# Minibinder design against a ubiquitin-like domain-containing protein from Heterotrichida

Target: MASRLISLDTQFIRVKTSRNETFFVTCRPRDTIRYIKSALKLMSGIPTEEMKLYLVNRLLEDDSTLYDQQVGDGCIVYLVSKKVTGEWENISLILASKDEASTFLKSTDSPGKTLV

Starting binder: SEEREELVRVFVDILERLVRRGDDKGIYELAKQYFKLIGFEDLEREVIRLAESLLEQGKTKEAKRVAYAFAKFLKKRGISSEEVDKLIKKLEQ

A model of the two together, with the target as the first chain:
Amino acid sequence: MASRLISLDTQFIRVKTSRNETFFVTCRPRDTIRYIKSALKLMSGIPTEEMKLYLVNRLLEDDSTLYDQQVGDGCIVYLVSKKVTGEWENISLILASKDEASTFLKSTDSPGKTLV
Amino acid sequence: SEEREELVRVFVDILERLVRRGDDKGIYELAKQYFKLIGFEDLEREVIRLAESLLEQGKTKEAKRVAYAFAKFLKKRGISSEEVDKLIKKLEQ
């Protein structure tokens, strides 16, 4: 992270999890998904081999760049991780839980009602 | 430390980009992440500094967005801040 000082081509992506977390990762268009996973490991403690990153419903490939996979500045990417059982989280359930991303700003102090 | 100062600079850069986009939810989420990384004191200082700078530029809508998003984050964390309270009152005049 420190070696990625702000520059003209520096951007960020937003990595959202099943636990309603968002990780902001600074990056460049030519960075690979492998690099993004390394940054996420430092932030989350999740091993990189237990991560899948999705742009919507498309699985992002580790050795391809953000640019080649159409992951642009400020894009939302979903982190699917491996559960304790060894099974992968279901991306469809994660996408459904983030369906109401704007409701955070509209909601009151009753957070448990807005996710249905 | 140098590492902490770099994290503060990264926070400010992303914060400014989110403000330019009008992304109030993103501002809240960024604060949530960086609270863990740089702590409350640095987080509060930089948010207030940006909001006041925006107000001086006549960008009152943007100043309100960053201040309200941060205030909502503080409320969720149960944190009181006189400086943020003063800022909100100033913005609501």

All structures and binding effects here were computed rather than measured, and may be mistaken.

## Step 1: D24P, E29R, Q33V

In the starting binder's second helix, D24 grazed target F104 and L105, E29 paired with target K16 and contacted T22 and F24, and Q33 lay against target F23 and F24. The mutations were expected to reduce affinity sharply. No reliable binding mode emerged; charge reversal beside target K16 and loss of Q33's backbone hydrogen bond to target F24 were possible causes.

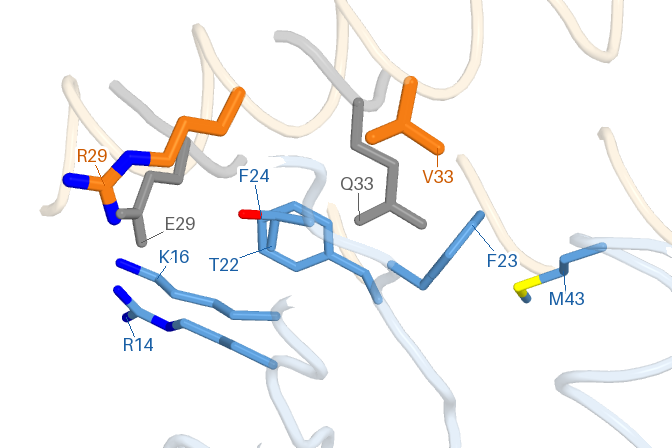
E29R and Q33V near target K16, T22, F23 and F24, with old side chains gray, new ones orange and target residues blue. The close-ups each come from a single predicted structure, whose polar contacts are dashed; the text goes by what most predictions agree on, which may be fewer bonds.

## Step 2: R9Y, R17K, Y34E

Binder R9 and Y34 only brushed the target's N-terminus, while R17 contacted target T10 and F12 and formed a salt bridge with D73. Expected affinity was essentially unchanged, so the parent stayed. Y9 reached target L5, E34 made no lasting contact, and K17 kept T10 and F12 but lost D73, suggesting that this bridge was dispensable.

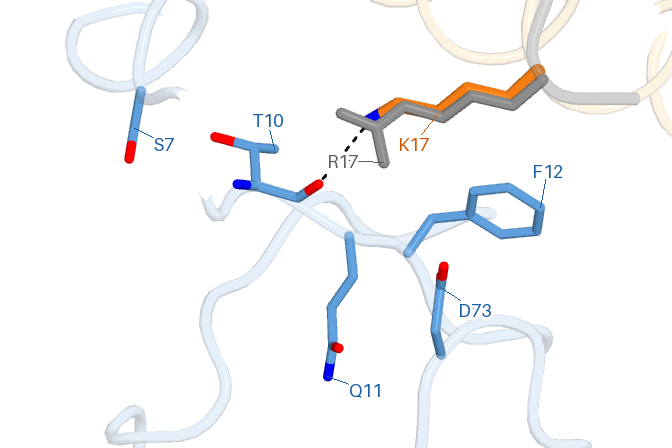
R17K beside target T10, F12 and D73.

## Step 3: E29R, K76Q

Binder E29 formed a salt bridge with target K16, whereas K76, in helix 4, had no stable partner. This pair was expected to reduce affinity, and its placement was uncertain. Repulsion between the new arginine and target K16 was the likelier cause.

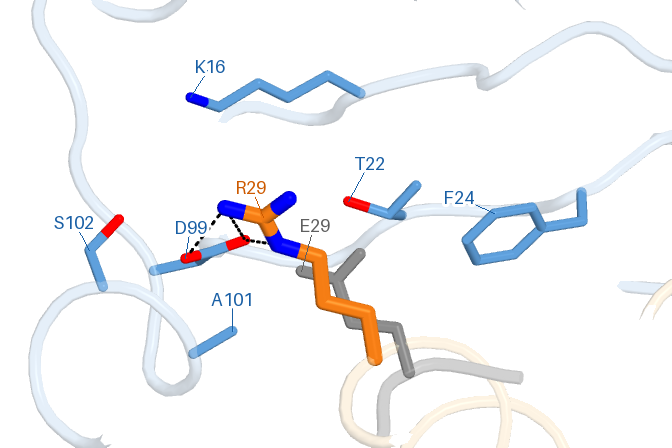
E29R near target K16, T22 and F24.

## Step 4: R17F, K32L

Binder R17 hydrogen-bonded to the backbone of target T10, and K32 to that of target N20. A large loss of affinity was expected. The model found no convincing complex, perhaps because neither new side chain could donate a hydrogen bond.

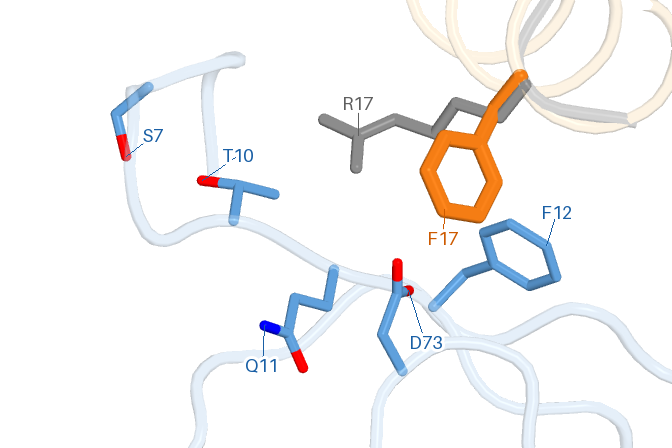
R17F, overlaid on the parent's pose, near target T10, F12 and D73.

## Step 5: I14Y, R21Y

In helix 1, binder I14 nestled against target F12, F24 and T26, while R21 touched target F12 and paired with D73. Together the tyrosines were expected to reduce affinity greatly. The binding mode became unclear; Y14 may have crowded the aromatic patch, and Y21 could not form a salt bridge.

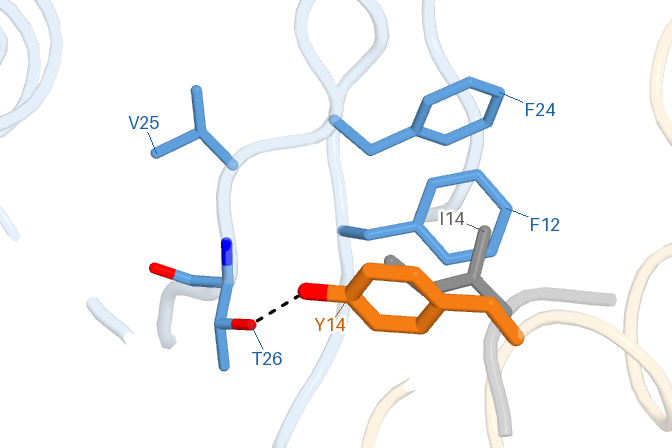
I14Y among target F12, F24 and T26.

## Step 6: I14Q, K72I

Binder I14 covered the target's F12/F24 patch, and K72 contacted target F104 and the S107 backbone. Affinity was expected to fall steeply, and the binder could not be placed reliably. Burying a polar amide against the rings was plausibly costly, though K72I may also have contributed.

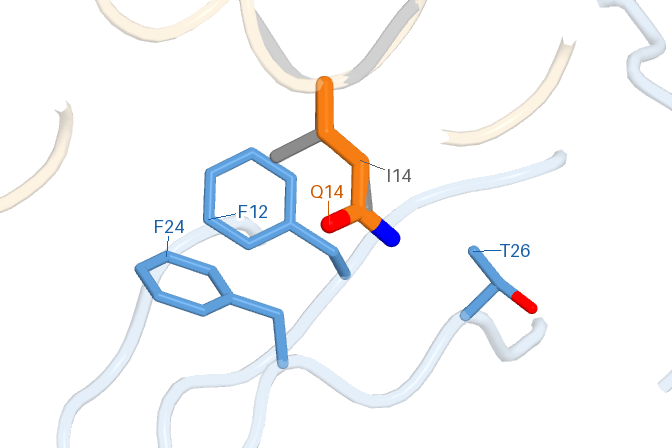
I14Q, superimposed on the parent's pose, beside target F12, F24 and T26.

## Step 7: R21K, L30Q, K75R

Binder R21 paired with target D73, L30 rested on target F24, and K75 skimmed target D109. The trio was expected to reduce affinity severely. No dependable pose remained. Since both basic positions kept their charge, suspicion fell on the polar Q30 facing a hydrophobic ring.

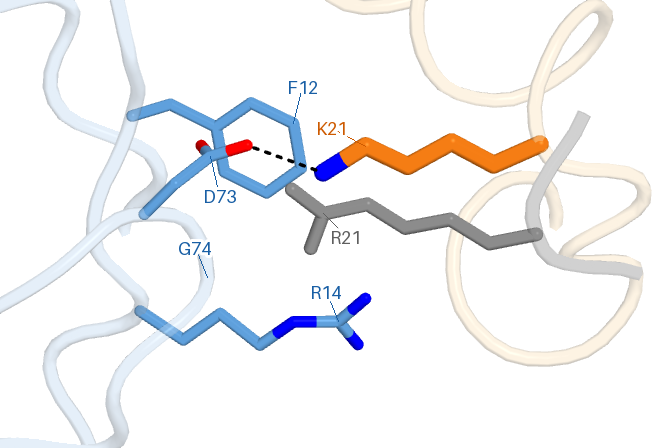
R21K near target F12, R14 and D73.

## Step 8: Y28R, L30F

Binder Y28 leaned on target F104, and L30 on target F24. Much lower affinity was expected, with no well-defined complex. Losing the aromatic pairing at binder position 28, or adding bulk at 30, could have been responsible.

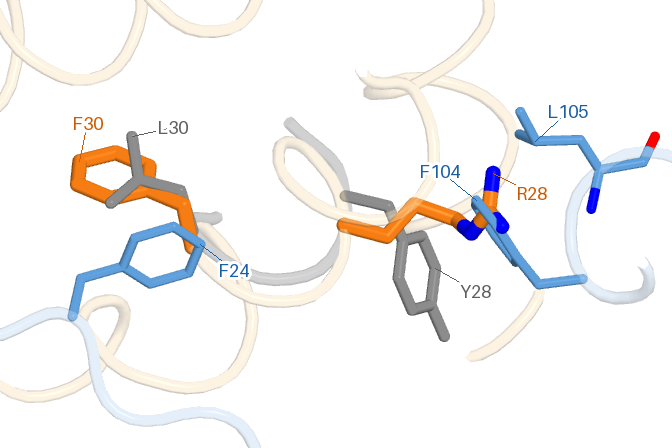
Y28R and L30F, laid onto the parent's pose, with target F24, F104 and L105.

## Step 9: K25R, E29K

Binder K25 touched target A101 and L105 and sat near target K16, the partner of binder E29. These mutations were expected to reduce affinity substantially, and left the pose unresolved. As in steps 1 and 3, a positive residue at binder position 29 probably repelled target K16.

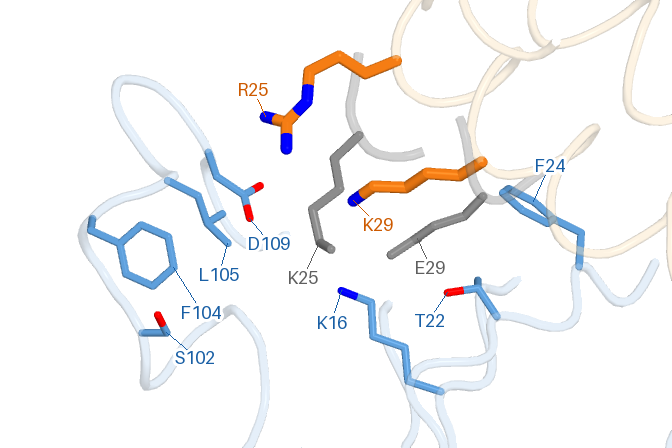
E29K and K25R near target K16, T22, F24 and L105.

## Step 10: L18K, K75R

Binder L18 lay against target F24, while K75 hardly reached target D109. The expected result was a steep drop in affinity. No credible arrangement was found, most likely because K18 brought a charge into the hydrophobic patch.

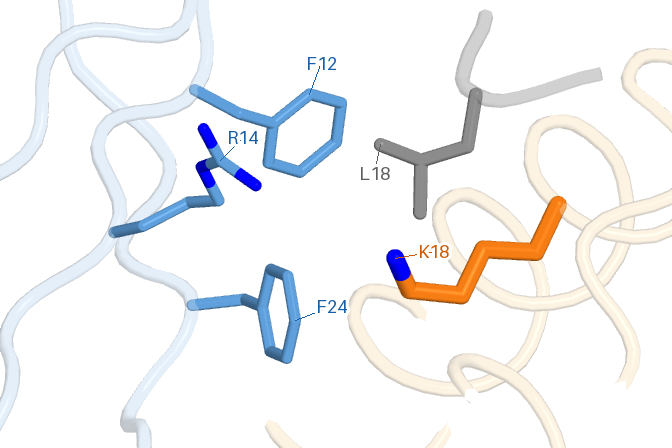
L18K beside target F12, R14 and F24.

## Step 11: D24L, K25I, G26W

Early in helix 2, binder D24 and K25 bordered target L105, and G26 just reached target F24. The set was expected to reduce affinity. Its pose was uncertain, possibly because tryptophan needed room that the glycine site lacked.

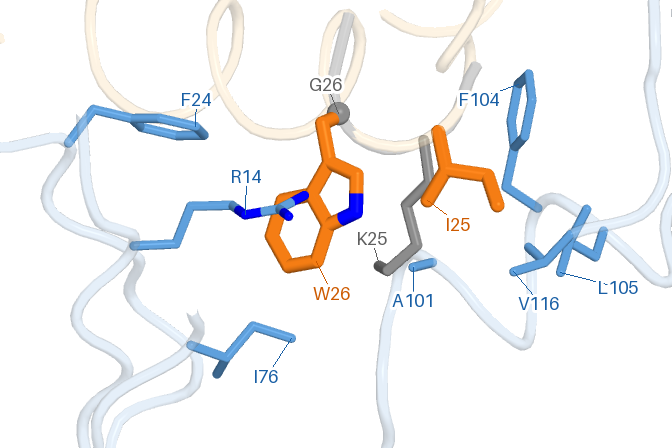
K25I and G26W near target F24, A101, F104 and L105.

## Step 12: D13F, K76Y

Binder D13 touched only target I6, and K76 had no regular contact. The pair was expected to enhance affinity greatly and became the new parent. F13 spread across target I6, T10, Q11 and T26, while Y76 met target F104 and hydrogen-bonded to E100. Binder R17 lost its hydrogen bond to target T10. Both rings probably buried more surface, but their contributions could not be separated.

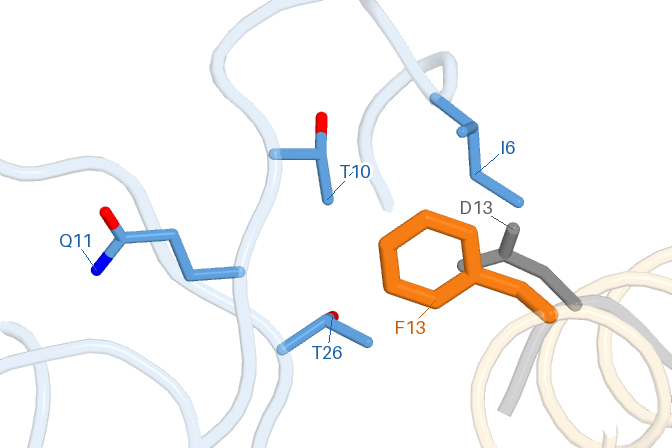
D13F against target I6, T10, Q11 and T26.

## Step 13: K32Y, K72F

In the new parent, binder K32 formed a salt bridge with target E100, and K72 touched target L105. Replacing both was expected to reduce affinity. Neither ring found a lasting partner, and binder K25 and Y28 lost target D99 and A101, respectively, suggesting a looser hold on the target's C-terminal region.

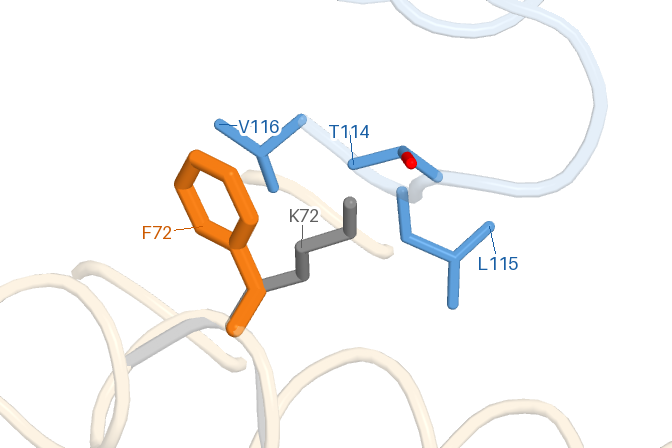
K72F near target T114, L115 and V116, with the parent laid onto the new pose.

## Step 14: F13Y, K72R

Binder F13 lay on target I6, T10, Q11 and T26, and K72 on target L105. Affinity was expected to decline. Y13 gained a hydrogen bond to the target T10 backbone but lost Q11, and R72 shifted to target F104. These small changes did not clearly explain the decline.

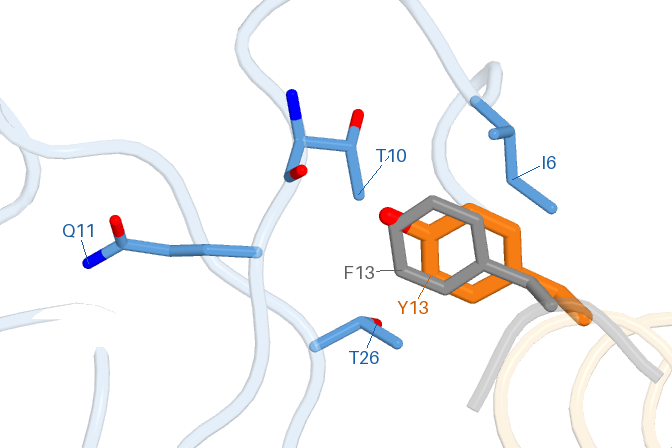
F13Y with target I6, T10, Q11 and T26.

## Step 15: D24Q, L30F, R65H

Binder D24 grazed target L105, L30 contacted target F24, and R65, in helix 4, had no consistent partner. The combination was expected to reduce affinity considerably. Each new residue kept its predecessor's contacts or lack of them, leaving the loss unexplained, although L30F had also featured in step 8.

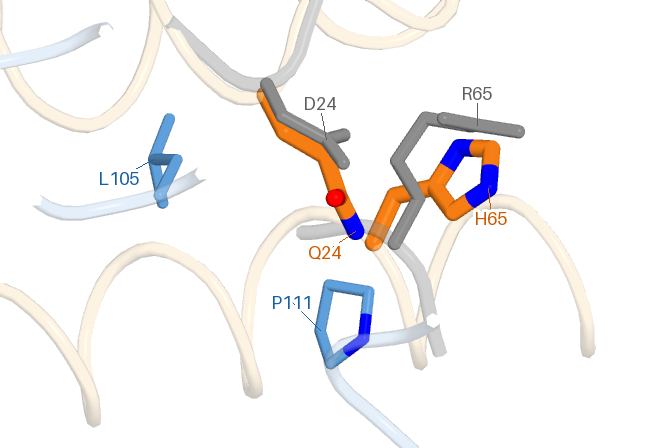
D24Q and R65H near target L105 and P111.

## Step 16: E6I, V10H, K75I

All three binder residues made only glancing contacts: E6 with target S3 and R4, V10 with target I6 and T26, and K75 with target F104. The mutations were expected to enhance affinity and were carried forward. Binder I6 settled on target S3 and L5, and H10 touched target I6 and hydrogen-bonded to T26 and the R4 backbone. Binder E3 gained hydrogen bonds to target S3, while I75 had no steady partner and F13 lost target T26. Firmer anchoring of the target's N-terminal loop was the likely benefit.

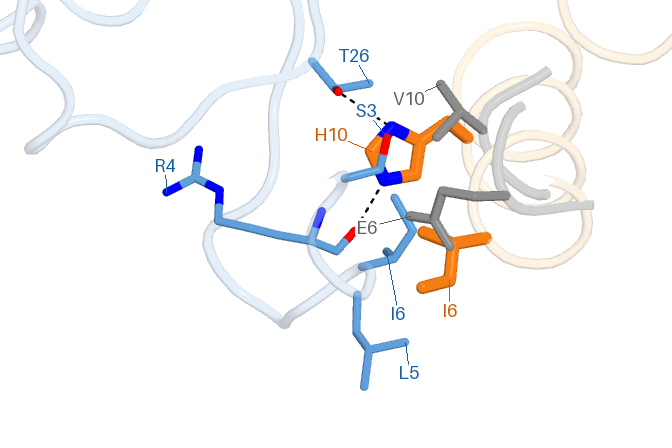
V10H and E6I beside target S3, R4, L5, I6 and T26.

## Step 17: F13V, R21H, Q33L

Binder F13 covered target I6, T10 and Q11, R21 engaged target F12 and D73, and Q33 hydrogen-bonded to the target F24 backbone. A major reduction in affinity was expected. V13 reached only target I6, H21 lost both partners, and L33 still touched target F23 and F24 but without the hydrogen bond. A renewed bridge from binder R17 to target D73 apparently could not compensate.

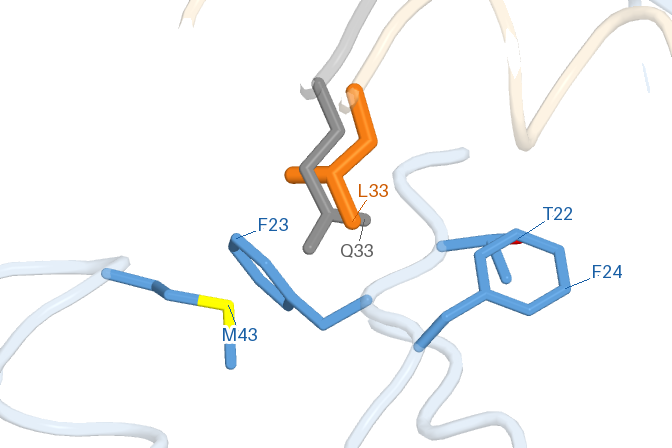
Q33L near target T22, F23, F24 and M43.

## The final design

The best design came from step 16 and carried E6I, V10H, D13F, K75I and K76Y. Its modelled interface was confident, and its expected affinity was far above that of the starting binder, although Y76's contacts from step 12 were no longer evident.

Final binder: SEEREILVRHFVFILERLVRRGDDKGIYELAKQYFKLIGFEDLEREVIRLAESLLEQGKTKEAKRVAYAFAKFLIYRGISSEEVDKLIKKLEQ

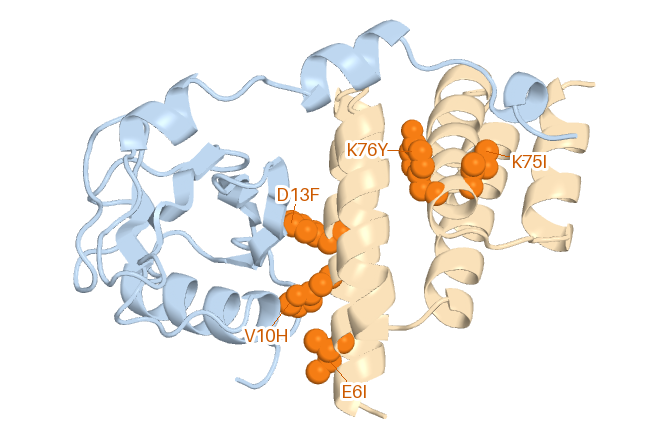
The final complex, with the target pale blue, the binder pale orange and the mutated side chains as orange spheres.

## What the target wants

The predictions favored aliphatic binder residues I14, L18 and L30 over the target's F12/F24 patch. Around this core, they favored an acid at binder position 29 near target K16 and T22, R21 paired with target D73, D23 paired with target R14, and Q33 hydrogen-bonded to the target F24 backbone. Binder Y28 and K72 supported the interface at target F104.

The predicted gains came with fuller coverage of the target's N-terminal region, through a hydrophobic residue at binder position 6, a hydrogen-bonding histidine at 10 and phenylalanine at 13. Tyrosine at binder position 76 may also have helped.

The predictions argued against polar, charged or bulkier residues in the core, a positive charge at binder position 29, and nonpolar replacements for binder Q33. Because mutations were always tested in groups, each single-position preference remained an inference.